# Designing a minibinder for a helix-turn-helix DNA binding domain protein

Target sequence: MKPISTATLKKRREREGYSQRQLALLCKCTQAAISALECGTMTQCSEDLANQIAKWLRRDVDELFIRNEDSRVARMTNAAGSKRQPVAA

Starting binder sequence: SPEEEEELIHAFLDFLHDTGNDEALKAFLNFFDKAEEEGEEGLSAEELFEKFLSEYGEDYKEVFEEFKESLKQ

All structures and binding changes described here were computed, not measured, with each variant judged by the quality of its predicted interface.

## The middle and margins of the interface

The first variant combined D22M, K26H, F32L and E37D, and was predicted to be advantageous. Binder M22 traded a salt bridge to target R58 for packing, while H26 kept the hydrogen bond to target E16's backbone and lay against G17 as well as Y18. The smaller L32 only grazed target L25, and D37 gained a salt bridge to target R21. No mutation could be credited alone, and all were carried into the working design.

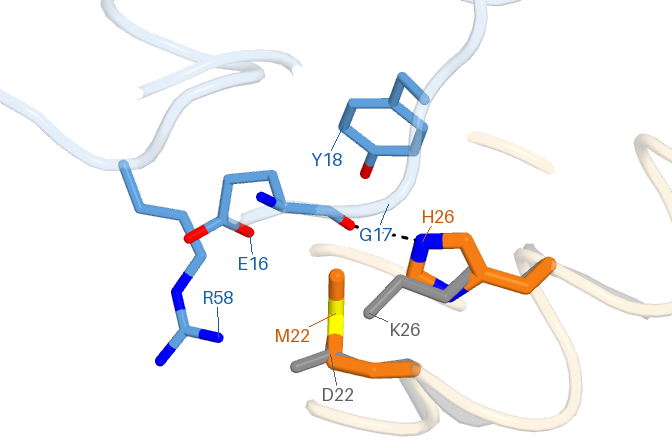
Binder K26H and D22M beside target E16, G17, Y18 and R58, with old side chains gray, new ones orange and target residues blue. Each close-up shows one of several predicted models, with close polar atoms joined by dashes; the description keeps to bonds found in a majority of the models.

Pairing D14Y with L29Q was predicted to be severely damaging. Binder D14 had formed a salt bridge with target K55, and L29 had nestled against target Y18, Q22 and L26. The variant had no reliable modelled placement, so its contacts were unknown.

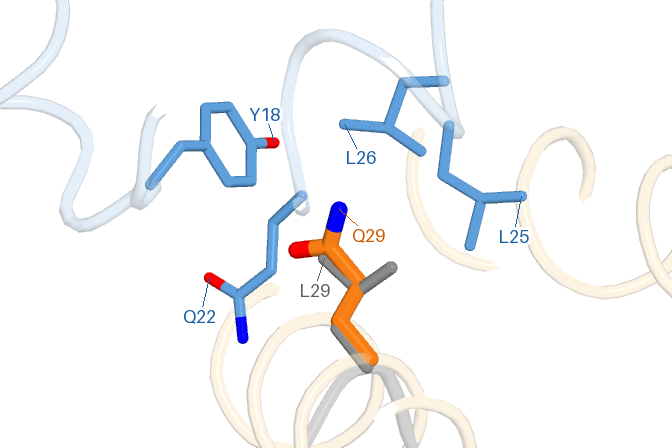
L29Q overlaid on the earlier design's pose, near target Y18, Q22, L25 and L26.

H17K, H26L, L29M and D33W together were also predicted to be highly damaging, and the binding arrangement was uncertain. The original residues had spanned the site, from binder H17 against target K55 and W56 to binder D33, which paired with target R21 and hydrogen-bonded to Q22. A lysine near target K55 and R58 may have added charge repulsion.

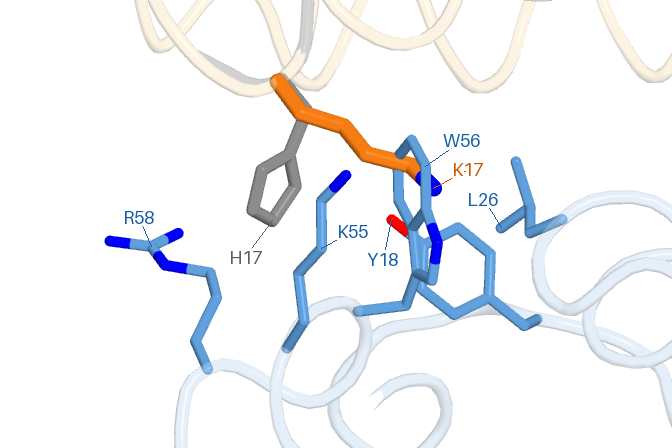
H17K overlaid on the earlier pose, with target Y18, L26, K55, W56 and R58.

For D14P with H26K, the predicted effect was very damaging. Binder K26 still reached target E16 and Y18, but not G17. P14 rested on target W56 in place of the K55 salt bridge, and binder H10 and H17 lost their hydrogen bonds to the target backbone. Proline, lacking an amide hydrogen, probably disturbed helix 1.

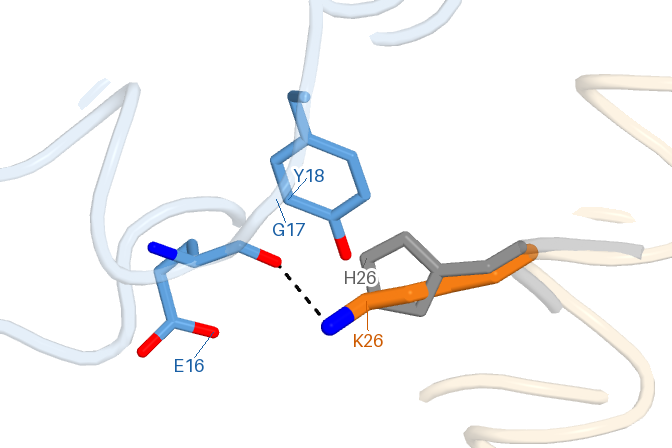
H26K beside target E16, G17 and Y18.

A variant carrying H10M, H17W, M22D and L29Y was predicted to be strongly damaging. It replaced the binder histidines that had hydrogen-bonded to the backbone at target L25 and K55, and enlarged the central leucine. Without a dependable pose, the cause could not be located.

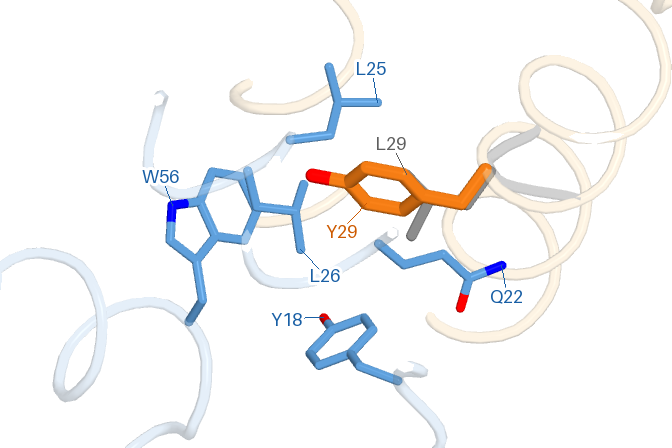
L29Y overlaid on the earlier pose, among target Y18, Q22, L25, L26 and W56.

## Around target L25 and L26

The combination of D14S and L29Q was predicted to be damaging. Binder S14 lost the salt bridge to target K55, while Q29 hydrogen-bonded to target Q22's backbone but left Y18. A polar amide probably suited this largely nonpolar patch poorly. The earlier L29Q variant had fared worse and differed only at position 14, so serine was preferable to tyrosine in this background.

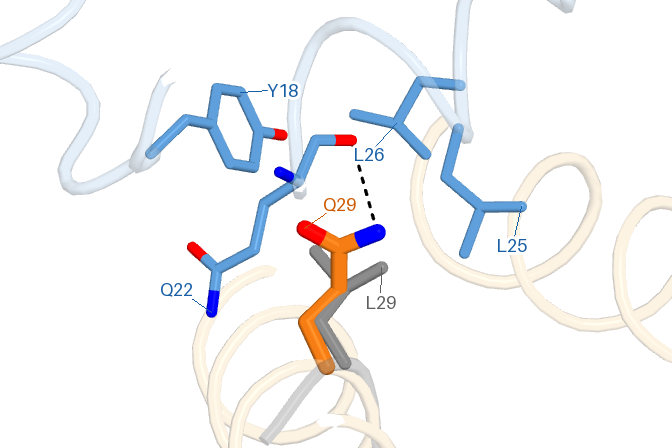
L29Q beside target Y18, Q22, L25 and L26.

L13A, L29W, N30F and L32Y were jointly predicted to be severely damaging. Binder A13 scarcely reached target L26, on which leucine had rested. W29 touched target Q22, L25 and L26 but not Y18, and Y32 made no lasting contact. F30 could not hydrogen-bond to target Q22 as asparagine had, and binder D33 lost its bond there too. The added bulk apparently failed to compensate.

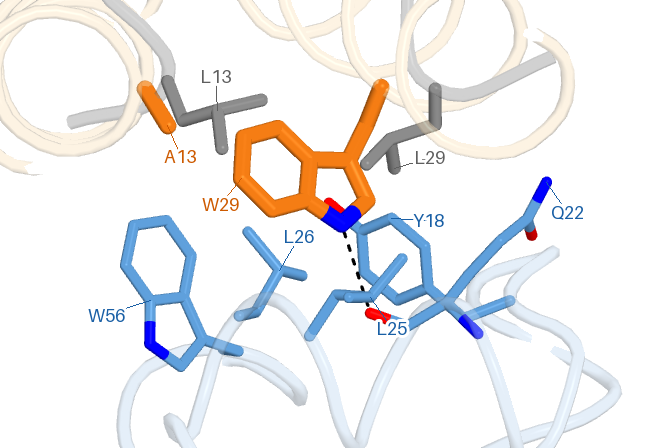
L29W and L13A with target Y18, Q22, L25, L26 and W56.

Introducing H10W, L13Y, D14T and L29K was predicted to be highly damaging as well. No trustworthy pose emerged, though enlarging binder L13 and charging position 29 may both have conflicted with target L26, their shared nonpolar partner.

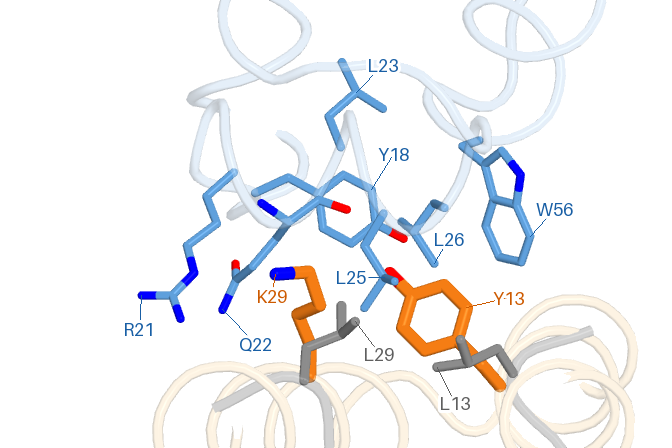
L29K and L13Y overlaid on the earlier pose, with target Y18, R21, Q22, L23, L25, L26 and W56.

## The aromatic patch and target R21

The variant with L25Q, L32K, E36I and D37E was predicted to be damaging. Binder L25 had lain against target Y18 and W56, whereas Q25 only hydrogen-bonded to Y18. Although K32 touched target L25, binder positions 36 and 37 lost their salt bridges to target R21. Poorer nonpolar cover and weaker charge pairing were both plausible causes.

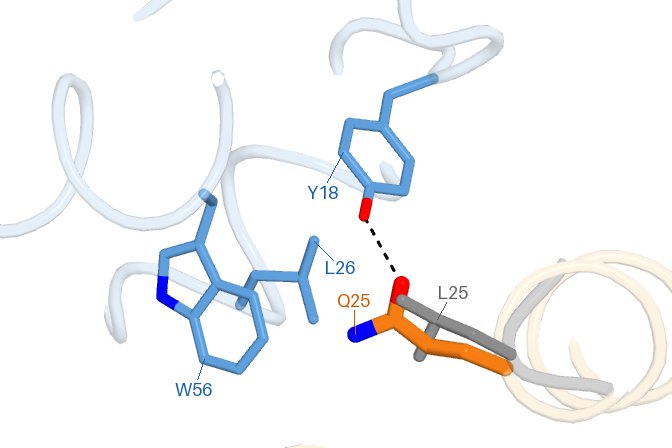
Binder L25Q beside target Y18, L26 and W56.

H10V, L25M, L32Y and E36K likewise proved damaging in the prediction. Binder M25 extended its packing to target L26, and Y32 leaned on target L25. However, V10 could not keep histidine's hydrogen bond, binder H17 withdrew from target K55, and K36 put a positive charge beside target R21. These costs may have outweighed the new packing.

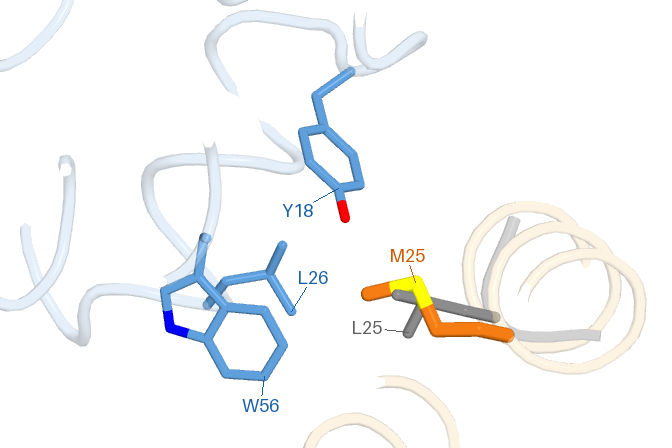
Binder L25M beside target Y18, L26 and W56.

Two methionine mutations, L13M and D33M, were predicted to be damaging together. Binder M13 still contacted target L26, but M33 merely lay against target R21 and Q22, without aspartate's salt bridge or hydrogen bond. Binder H17 also lost its bond to target K55's backbone.

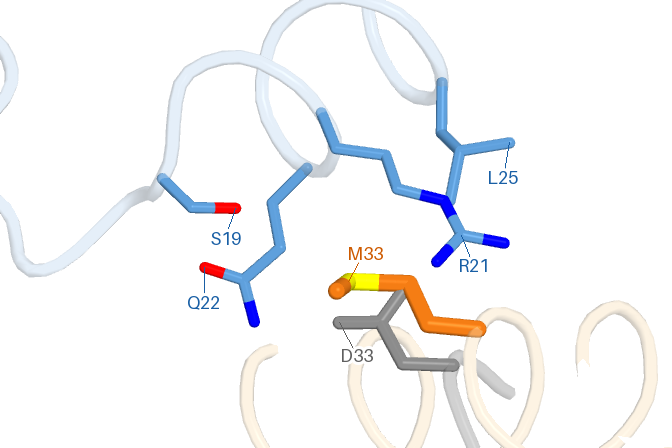
D33M near target S19, R21, Q22 and L25.

N30Y with D33Q was another pairing predicted to be damaging. Neither new binder residue hydrogen-bonded to target Q22 as its predecessor had, and neutral Q33 touched target R21 without a salt bridge. This suggested a preference for short polar side chains here.

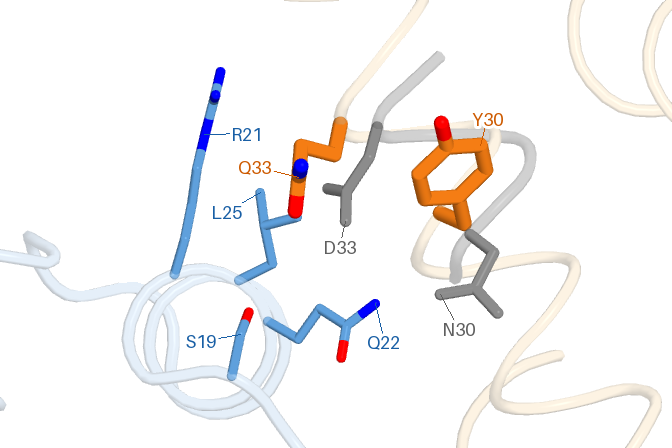
D33Q and N30Y near target S19, R21, Q22 and L25.

## Around target K55, W56 and R58

Combining D14E, F15L, M22T and V63A was predicted to be damaging. Binder E14 kept the salt bridge to target K55 and added contact with W56, while T22 only brushed target R58. Positions 15 and 63 had no steady target contact before or after. The contacts offered no clear explanation, though the smaller side chains might have loosened the binder's fold.

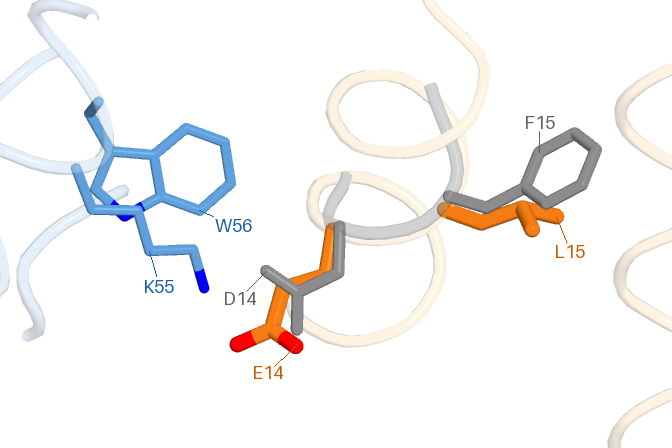
D14E and F15L with target K55 and W56.

H17F with H26Q was predicted to be tolerated, with no clear gain, so the working design stood. Binder F17 gave up the hydrogen bond to target K55's backbone but lay against K55, W56 and R58. Q26 left target E16, G17 and Y18 to hydrogen-bond with Q22. The new interactions may have offset the old.

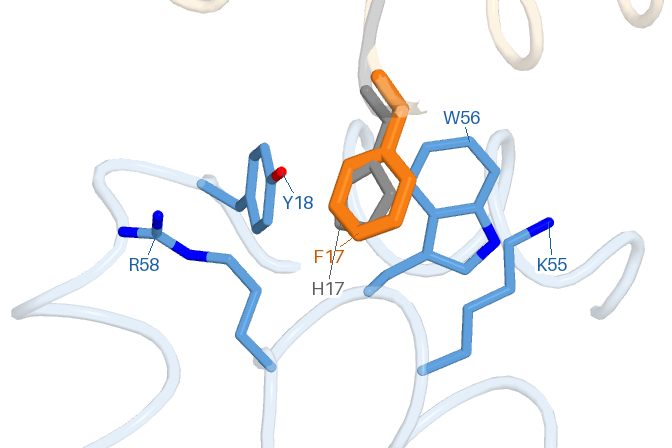
H17F among target Y18, K55, W56 and R58.

The amide mutations D14N and E36Q were also predicted to be tolerated, but were not kept. Binder N14 replaced the salt bridge to target K55 with a hydrogen bond and touched W56, while Q36 nearly lost contact with target R21. Neither charge seemed essential, perhaps because binder D33 and D37 still served R21.

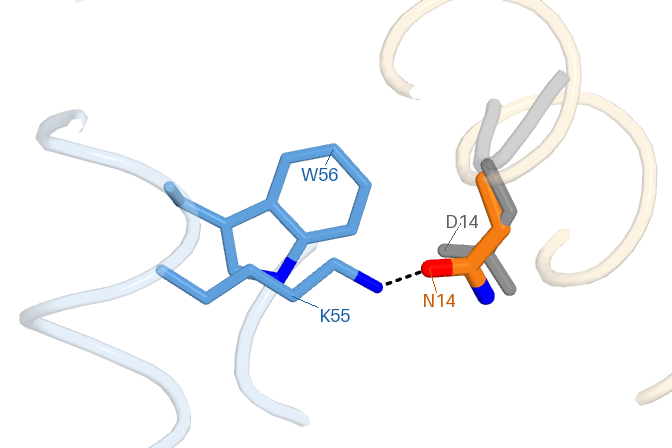
D14N beside target K55 and W56.

## Along the two binding helices

When H17F was joined by L29F, N30K and D33A, the result was predicted to be severely damaging. Binder F17 packed as in its earlier variant, and F29 retained leucine's partners. K30 and A33, however, made no steady contact, so the loss of their polar links to target Q22 and R21 was a likely contributor.

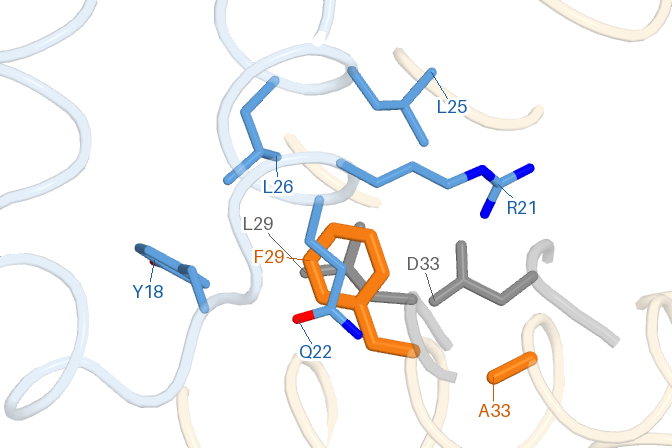
L29F and D33A with target Y18, R21, Q22, L25 and L26.

L13A paired with D37N was predicted to be damaging. Binder A13 was too short to cover target L26, and uncharged N37 gave up the salt bridge to target R21. Either loss could have been responsible.

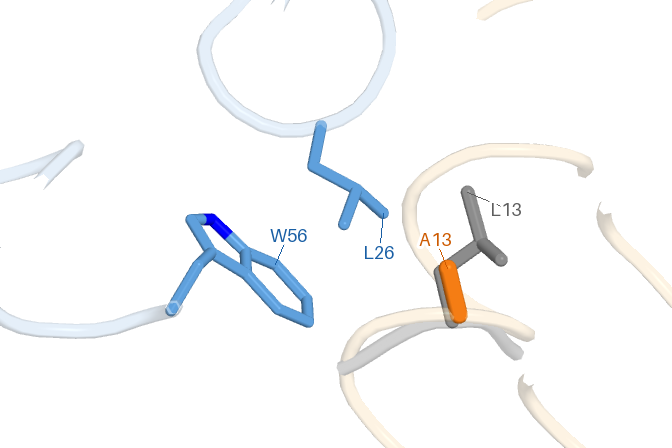
L13A near target L26 and W56.

H10Y paired with M22T was predicted to be advantageous. Binder Y10 preserved the hydrogen bond to target L25's backbone and the contact with K28, while spreading its ring over L25 and L26. T22 hardly touched target R58, but binder H17 now packed against that arginine and hydrogen-bonded to it. The larger ring and the smaller threonine may each have helped, and both entered the working design.

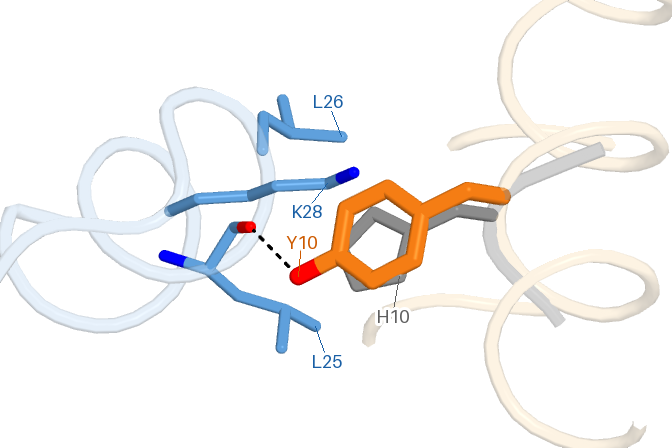
H10Y beside target L25, L26 and K28.

On this background, H26L, L29F, D33E and E36F were predicted to be highly damaging. Binder L26 lost the hydrogen bond to target E16, and F36 lost target R21. E33 kept its charge and its bond to target Q22, yet no longer engaged R21, suggesting that side-chain length mattered. F29 added contact with target L25, but binder Y10 lost its packing there.

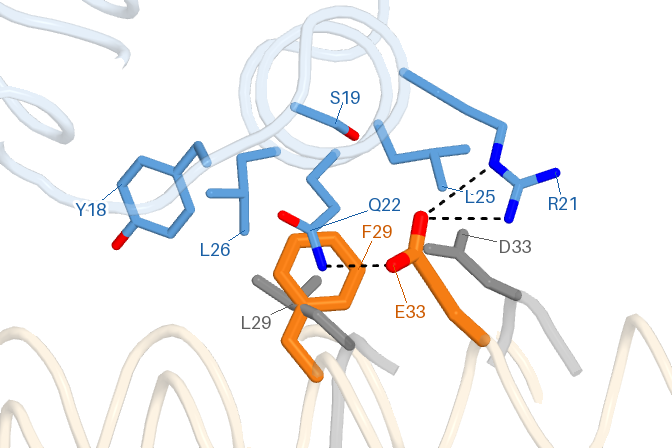
L29F and D33E with target Y18, S19, R21, Q22, L25 and L26.

## What the target favors

The best design was the H10Y and M22T variant: SPEEEEELIYAFLDFLHDTGNTEALHAFLNFLDKAEDEGEEGLSAEELFEKFLSEYGEDYKEVFEEFKESLKQ

It differed from the start by H10Y, D22T, K26H, F32L and E37D. Its interface was modelled with confidence, and its predicted binding was much improved.

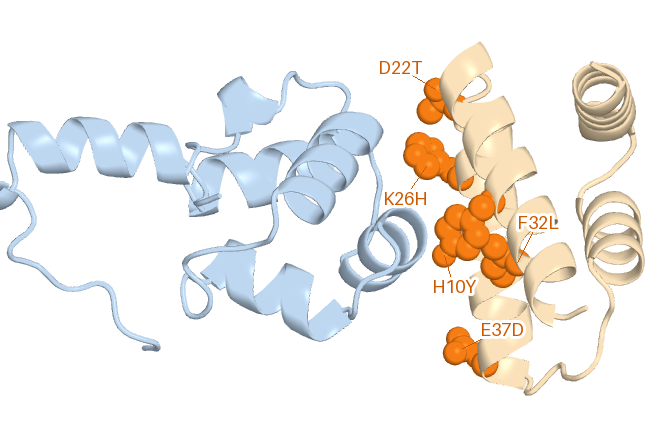
The final complex, with the target pale blue, the binder pale orange and side chains that differ from the start as orange spheres.

The predictions favored a nonpolar center, with binder leucines 13, 25 and 29 covering target Y18 and L26. Every variant that replaced one fared worse, although none changed it alone. Beside this center, they favored rings that also hydrogen-bond: binder Y10 at target L25, H17 at K55 and R58, and H26 at E16. Phenylalanine at 17 was tolerated together with glutamine at 26.

At target Q22 and R21, the predictions favored short polar residues, binder N30 and especially D33, supported by D37. The acids at 14 and 36 could be exchanged together for their amides. Choices to avoid, judging from these combined mutations, were bulky or polar replacements for the central leucines, proline in helix 1, positive charge facing target R21, and extra packing gained at the expense of the polar contacts of D33.